Designing a minibinder against Rotaria tropomodulin

The surface that the binder covered on tropomodulin from Rotaria consisted of a short strand, the polar loops at either end of it, and a neighboring helix bearing leucine and alanine side chains. The binder, a helical protein of 85 residues, laid its third helix along this surface, with its second helix alongside.

Target sequence, which may be a single domain of the protein: MYGNKFKDQEAGFIADKLKTNEKIEPQIRNINEIPYTNPQLTQLIKSNINSTGVNFAGKNLNDQDMKIVANELLQVNKTLTRLDLYTNQIGDSGAQYLGEALKTNKSVTLLQLQTNQIGDSGAQYLADALKVNKVS

Starting binder sequence: SEEEIEKIAKKLAEKAIKKAIKIIEEAEGDEEEIDERINKVVEEIFEKALEAAEDEGSDVKRLLAILLTIGLIKLDMLVKKLKKQ

Predicted complex (target, then binder):
């Protein structure tokens, strides 16, 4: 018997997600859903949560790290005005995460992204963020 | 105006691109030197953008700076192509 460890609402949600896999064993739970984490980045964000400028340049950060930056810094902080992300390994997907966060974050003014791997799609994601966040 | 801000950002990005081309020609393939000098140029260009908008509100500074960031993505793409020559 399983399921006693879940609230009724959460069990229903999980069951809906699993319907496409009819062979899922009752005792098999979310072991394949280990999220991407970067504890060093999370600690750096926490240490800088009250800063007006943050320098994350040259730290080998990738697209999944930008999801962390977007969710843990940009979407919750309202005082940061400068964010340096140059000289990392950020691609178009990372630019997309940053662009989504910029739709709601209005404090960041200077965002440095040079010397990464962003192309035309990444540039468009950032440009789209400006259209949502405009005063017009 | 937004159109005026876009023109300023484009002009600054083009200035950075011209400097980057010269750096690549002068450095003769030393990629670390090229990257270091280009990052310095980009920092100077952002300083010029914020100086040009120093009397403007934060919304204008933000729009200018982010449009400049977007324009400098073309610089990144160009630098990668020229380093392969």
């Amino acid at each position: 018997m399983y399921g006693n460890k879940f609230k009724d609402q959460e069990a229903g949600f999980i069951a809906d997600k699993l319907k496409t896999n009819e062979k899922i064993e009752p005792q098999i739970r979310n072991i394949n859903e280990i999220p991407y984490t970067n504890p060093q980045l999370t600690q750096l964000i926490k240490s800088n949560i009250n800063s007006t400028g943050v320098n994350f340049a040259g730290k080998n950060l990738n697209d999944q790290d930008m999801k962390i930056v977007a969710n843990e810094l940009l979407q919750v902080n309202k005082t940061l005005t400068r964010l340096d992300l140059y000289t990392n390994q950020i691609g178009d997907s990372g630019a997309q995460y940053l662009g989504e966060a910029l739709k709601t974050n209005k404090s960041v003014t200077l965002l440095q992204l040079q010397t990464n791997q962003i192309g035309d799609s990444g540039a468009q994601y950032l440009a789209d963020a400006l259209k949502v966040n405009k005063v017009s | 105006s937004e159109e005026e801000i876009e023109k300023i950002a484009k002009k600054l990005a083009e200035k950075a691109i011209k400097k980057a081309i010269k750096i690549i020609e002068e450095a003769e393939g030393d990629e670390e030197e090229i990257d270091e000098r280009i990052n310095k140029v980009v920092e100077e260009i952002f300083e010029k953008a914020l100086e040009a908008a120093e009397d403007e509100g934060s919304d204008v500074k933000r729009l200018l700076a982010i449009l400049l960031t977007i324009g400098l993505i073309k610089l990144d793409m160009l630098v990668k192509k020229l380093k392969k020559q």

All structures and effects on binding described here were computed, not measured. Each candidate was made from, and compared with, the best design up to that point, called the template.

1. N39->D + R62->L was predicted to be severely damaging. In the template, N39 on helix 2 lay against target Y86 and hydrogen-bonded to target T87 and T115, while R62 on helix 3 bonded to the target backbone at L102, N105 and V108. The candidate could not be placed reliably. Neither new side chain can donate hydrogen bonds as the old ones did, a plausible cause, although the two effects were not separated.

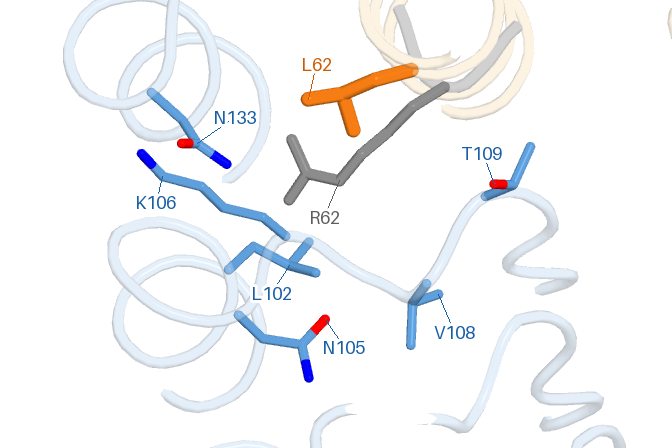
R62->L, overlaid on the template's pose near target L102, N105 and V108, with the old side chain gray, the new one orange and target residues blue. Dashes in these pictures mark polar contacts in a single prediction; the discussion ignores those that don't recur across predictions.

2. V42->A + E43->P + L63->Q ranked far lower. Binder E43 had formed a salt bridge with target R82 and a hydrogen bond with target Q112, whereas proline merely rested against Q112 and may have strained helix 2. The smaller A42 only grazed target Q114, and Q63 kept the leucine's contact with target L130. Binder I73 also lost target G119 and A123 while gaining L113, suggesting a shift in the interface.

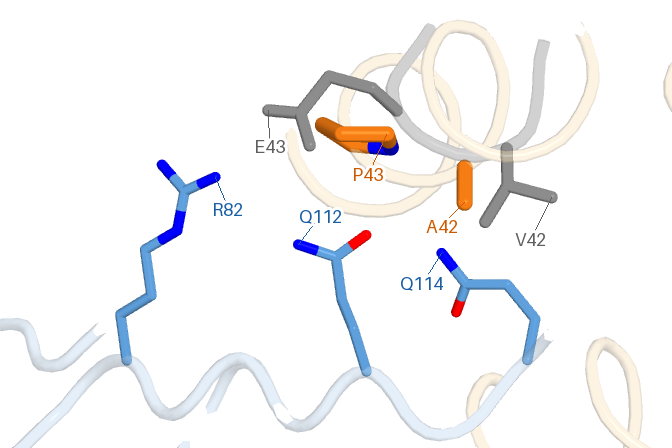
E43->P and V42->A beside target R82, Q112 and Q114.

3. D59->N + R62->Y + M77->Q was strongly disfavored by the calculation, and no dependable complex emerged. Binder D59 had had no stable partner, and M77 had lain against target G119 and D120. Tyrosine could hardly reproduce the backbone hydrogen bonds of R62, making that mutation a reasonable but unproven suspect.

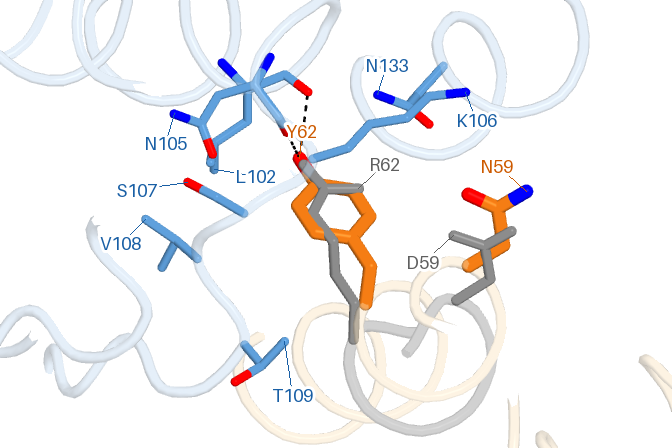
R62->Y and D59->N near target L102, N105, V108 and N133.

4. E43->Y + I73->L gave a much lower predicted affinity. The binder's position became uncertain, so only the old contacts offered clues. Tyrosine removed the charge that had paired with target R82, and leucine changed the branching of a side chain fitted against target I118, G119 and A123.

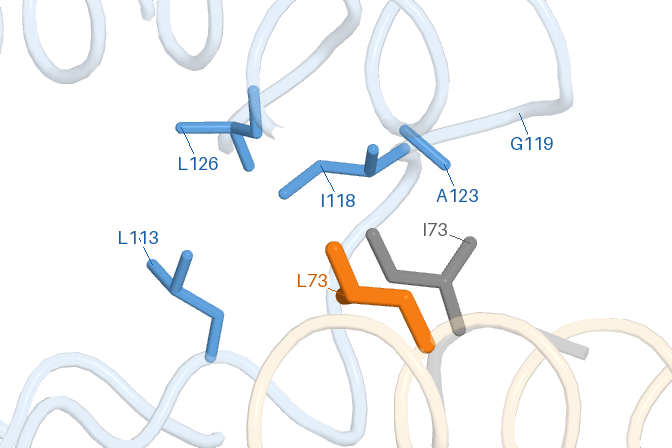
I73->L among target L113, I118, G119 and A123.

5. E43->K alone ranked far below the template. The lysine touched and hydrogen-bonded to target Y86, but the glutamate's links to target R82 and Q112 were gone. Reversing the charge probably turned attraction to R82 into repulsion, for which the new bond did not compensate.

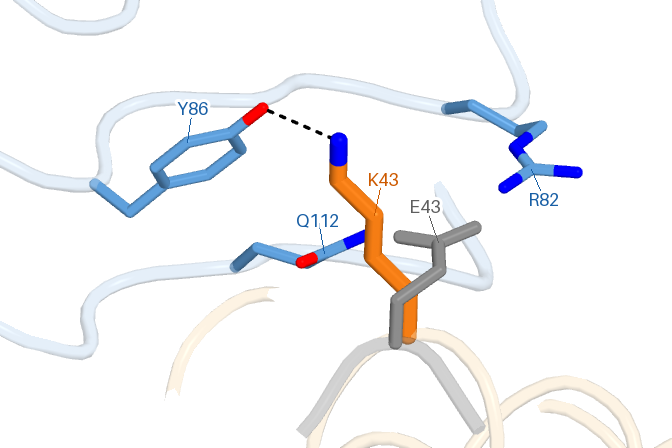
E43->K with target R82, Y86 and Q112.

6. V42->Q + I66->F + D76->T was predicted to be highly damaging and yielded no trustworthy placement. Binder V42 had contacted target Q114, I66 had met target L130, and D76 had bonded to the backbone of target T115 and N116. Crowding by the two larger residues or loss of the aspartate's bonds could each have contributed.

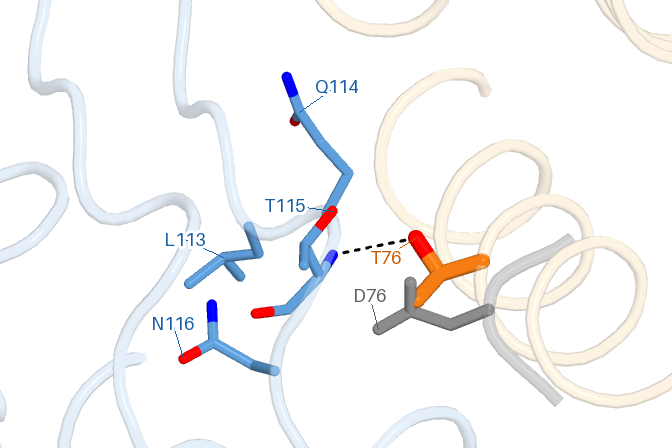
D76->T beside target Q114, T115 and N116.

7. S58->F + L63->R ranked higher and became the template. Serine had made no lasting contact, whereas the phenylalanine ring lay across target K106 and S107. R63 only brushed target L130 and K134, where leucine had sat firmly on L130. Binder R62 gave up its packing with target K106 and gained a hydrogen bond to the side chain of target N105. Better coverage of this loop may explain the gain, but neither mutation was tested alone.

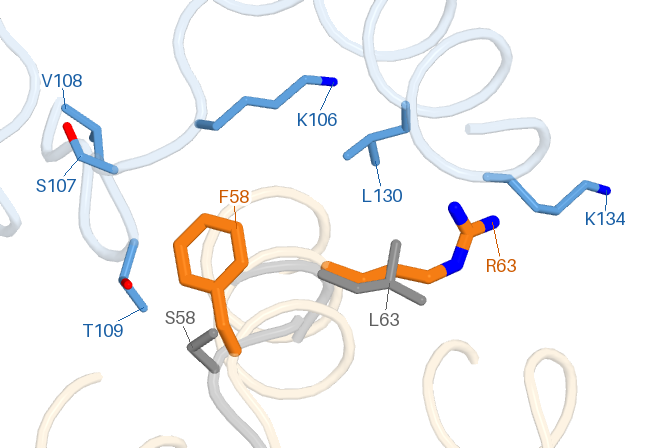
S58->F and L63->R with target K106, S107, L130 and K134.

8. M77->K was predicted to be tolerated, ranking about level with the template, and was not carried forward. Methionine's contact with target G119 gave way to a light touch on G119 and D120, and binder R62 lost its new bond to target N105. Neither interaction appeared decisive here.

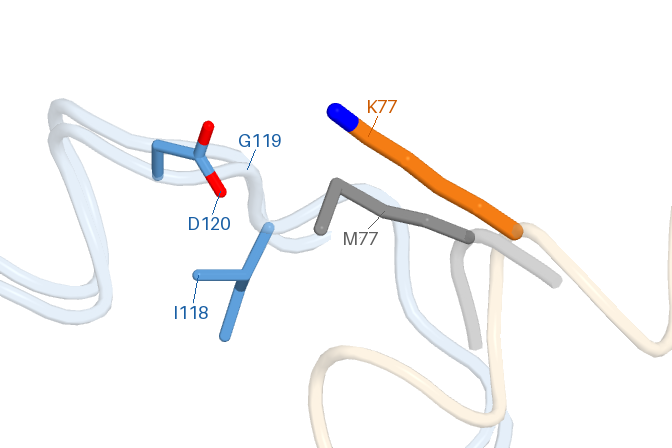
M77->K near target I118, G119 and D120.

9. F46->R + R63->L + I73->V ranked much lower, with no reliable binding arrangement. Binder F46 had covered L110 and Q112 on the target strand, a site where a flexible, charged arginine might fit poorly. The other mutations restored the original leucine near target L130 and shortened the side chain facing target I118, so the loss could not be assigned to one position.

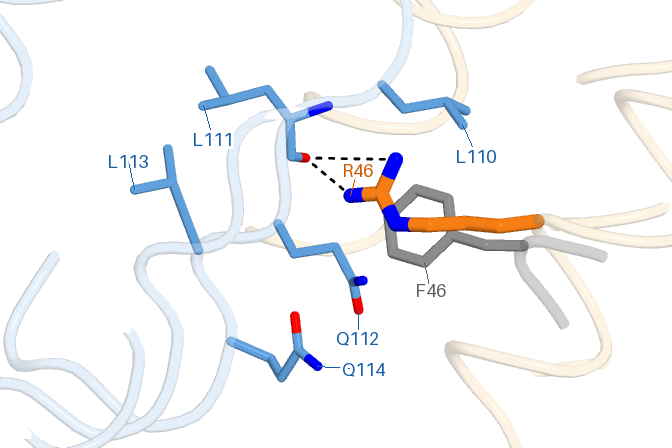
F46->R against target L110, L111 and Q112.

10. I70->L lowered the predicted affinity. Leucine retained the isoleucine's contacts with L126 and A127 on the target helix and added A123. The contacts alone did not explain the decline, though the site may be sensitive to side-chain shape.

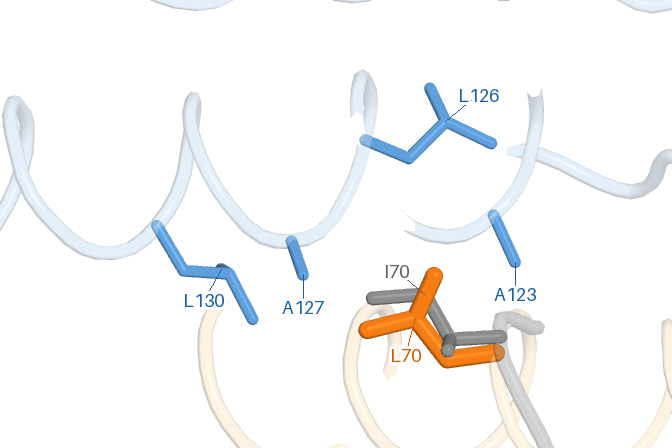
I70->L facing target A123, L126, A127 and L130.

11. K61->D was heavily disfavored by the calculation. Both lysine and aspartate only skimmed target T109. Binder R62 lost its side-chain bond to target N105, but candidate 8 had lost that bond without penalty, so the contacts left the size of the effect unexplained. A changed charge balance or aspartate's weaker tendency to form helices may have mattered.

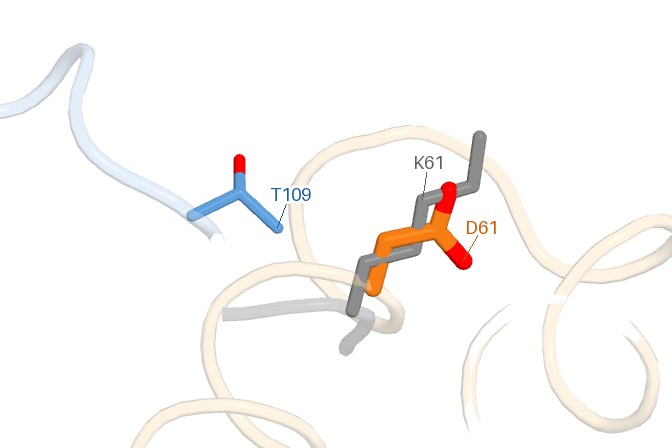
K61->D beside target T109.

12. F58->S + T69->M + D76->Q ranked far lower. Serine surrendered the ring's contacts with target K106 and S107. Methionine spread over target L111 to Q114 but lacked the threonine's hydrogen bond to the L111 backbone. Glutamine bonded to target T115 while losing the aspartate's bond to the N116 backbone. Each mutation thus removed an interaction, and the costs may have accumulated.

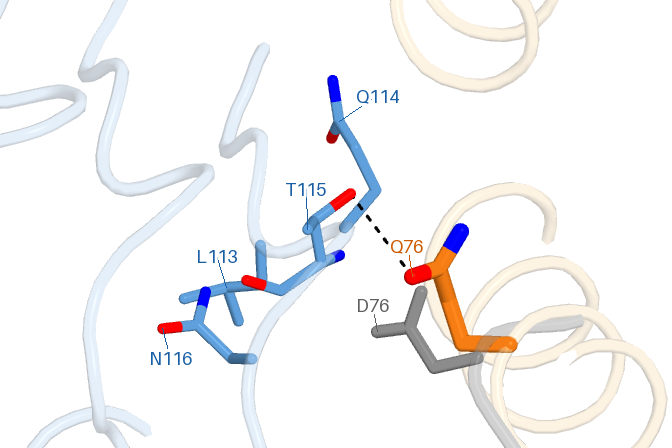
D76->Q with target Q114, T115 and N116.

13. I70->V was predicted to be damaging. Valine, like leucine before it, kept target L126 and A127 and also reached A123. Since both a smaller residue and a differently branched one of equal size fared worse, isoleucine probably matched this hydrophobic patch more closely.

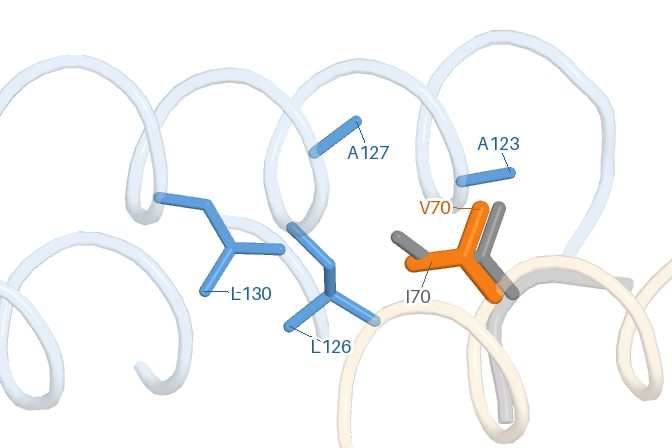
I70->V facing target A123, L126, A127 and L130.

14. K15->E + R63->L was strongly disfavored, and the complex could not be modelled with confidence. K15 on binder helix 1 had made no persistent target contact, and R63 had only light contact with target L130 and K134. These contacts did not account for the result, especially as the starting design had accommodated L63. An indirect effect of the charge changes remained possible.

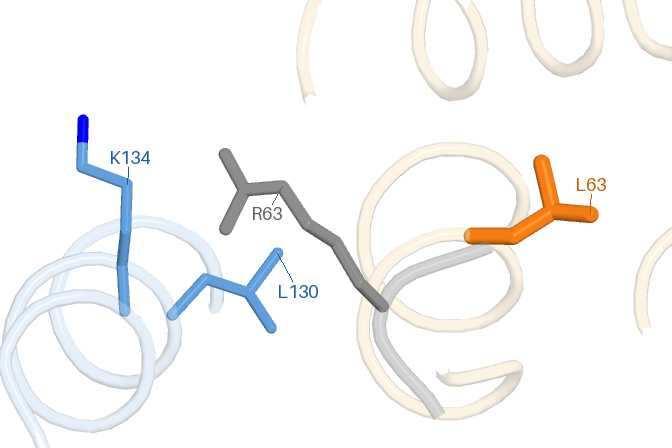
R63->L, overlaid on the template's pose near target L130 and K134.

15. For R63->E + T69->M, predicted affinity was lower. Glutamate grazed target L130 and K134 much as arginine had. Methionine lay along target Q112, L113 and Q114, again without the threonine's bond to the L111 backbone. Both candidates carrying M69 ranked lower, consistent with a useful role for that bond, although neither isolated it.

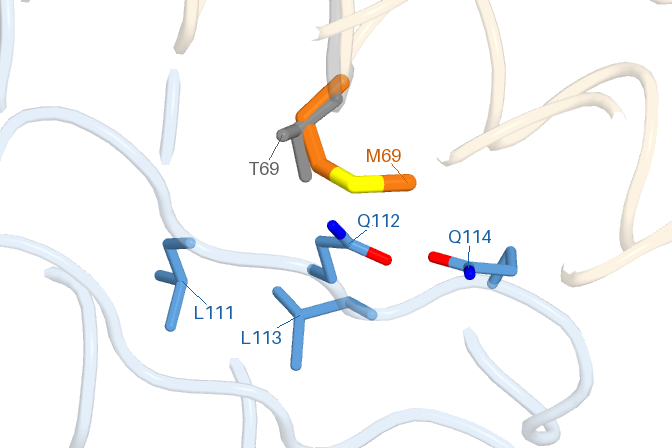
T69->M along target L111, Q112, L113 and Q114.

16. A65->P ranked below the template. Alanine had touched target T109 and L110, and proline kept only T109. Binder F58 lost target S107, and R62 its side-chain bond to target N105, although R62 and T69 gained packing contacts. Proline lacks the backbone hydrogen needed for regular helical bonding and may have distorted helix 3.

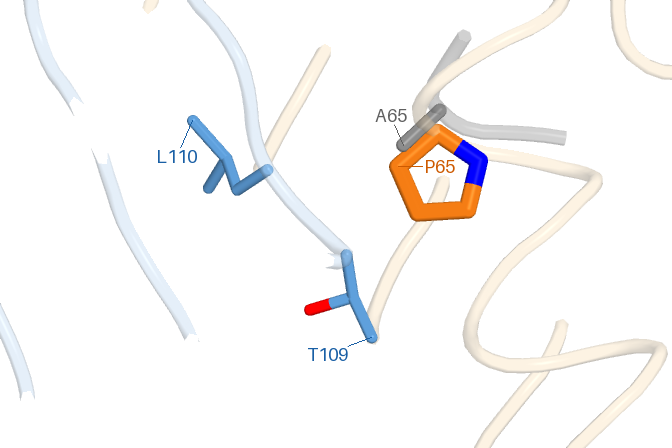
A65->P beside target T109 and L110.

17. D35->N + V42->A + I73->V was favored by the calculation and became the template, retaining F58 and R63. N35 settled against target T115, which aspartate had scarcely reached, and A42 kept contact with target Q114. V73 held target I118 but exchanged G119 and A123 for L113. Binder I38 and K74 gained contacts with target T115 and A123, respectively. Smaller side chains may have let the helices seat differently, but no mutation could be credited alone. A42 and V73 had each appeared in a much poorer candidate, showing that a poor combination need not condemn all its members.

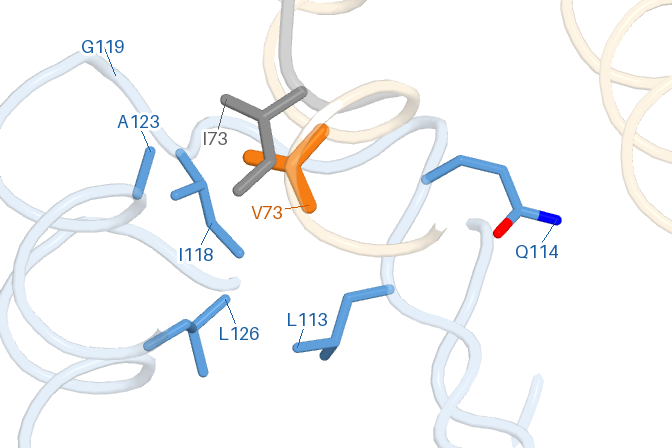
I73->V among target L113, I118, G119 and A123.

18. A65->G was predicted to be advantageous and was added to the template. Alanine had rested on target L110, whereas glycine only just reached target T109. Around it, binder L50 gained contact with target L110, and F58 and K61 with target T109, while contacts with target V108, A123 and T115 were lost by F58, K74 and D76, respectively. Glycine usually destabilizes helices, but removing the methyl group may have allowed its neighbors a closer approach.

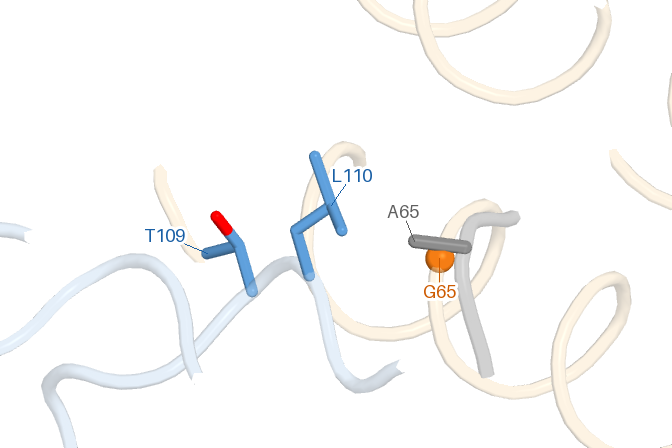
A65->G beside target T109 and L110.

19. K61->V + M77->P ranked far lower and was discarded. Valine preserved the contact with target T109, but proline lost the methionine's hold on target G119 and D120. Farther away, binder E2 lost target V135, and R62 and R63 lost interactions with target N133. Because lysine had been tolerated at position 77, helix disruption seemed likelier than a need for methionine, though V61 may also have contributed.

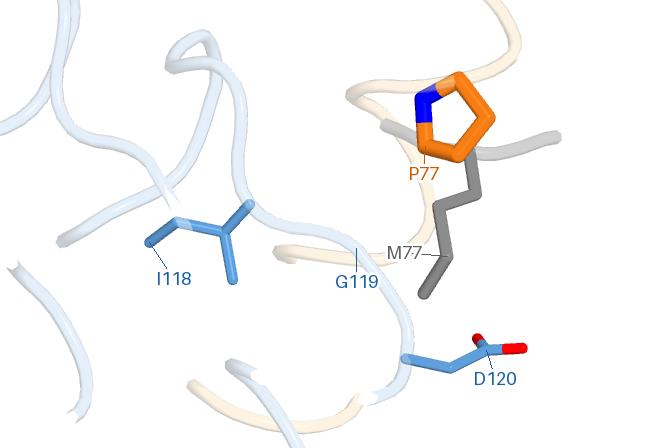
M77->P near target I118, G119 and D120.

The best design was candidate 18, which carried D35->N + V42->A + S58->F + L63->R + A65->G + I73->V. It ranked far above the starting design, and its interface was predicted with confidence.

Final binder sequence: SEEEIEKIAKKLAEKAIKKAIKIIEEAEGDEEEINERINKVAEEIFEKALEAAEDEGFDVKRRLGILLTIGLVKLDMLVKKLKKQ

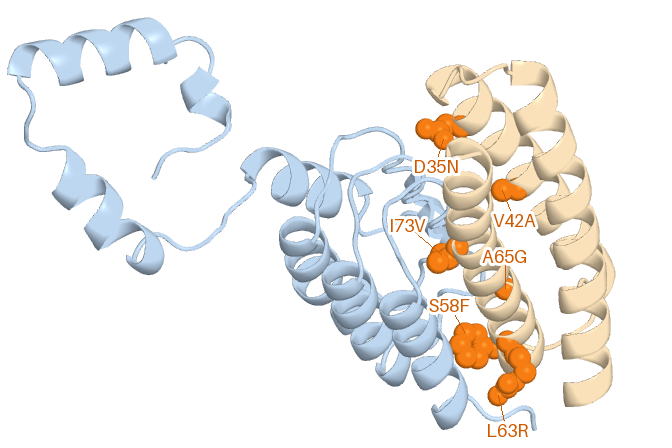
The final complex, with the target pale blue, the binder pale orange and the side chains that differ from the start shown as orange spheres.

The predictions favored a binder whose third helix combined hydrogen bonds to the target backbone with closely fitted hydrophobic packing. The bonds came from arginine at 62 (target L102, N105 and V108), arginine at 63 (target L130 and N133), threonine at 69 (target L111) and aspartate at 76 (target T115). Binder I66, L67 and I70 covered the target helix, with isoleucine preferred over leucine or valine at 70. Glycine was preferred at 65, while an aromatic ring at 58 and valine at 73 were favored as parts of combinations. On helix 2, F46 and L50 covered target L110, asparagines at 35 and 39 met target T115, and a small residue at 42 sufficed against target Q114.

The calculations argued most directly against aspartate at 61, proline at 65 and lysine at 43, although E43 was not among the final contacts. Other prolines in the interface helices, and replacements of N39, F46, R62, I66, T69 or D76, were disfavored only in combinations, so the case for avoiding them was less certain.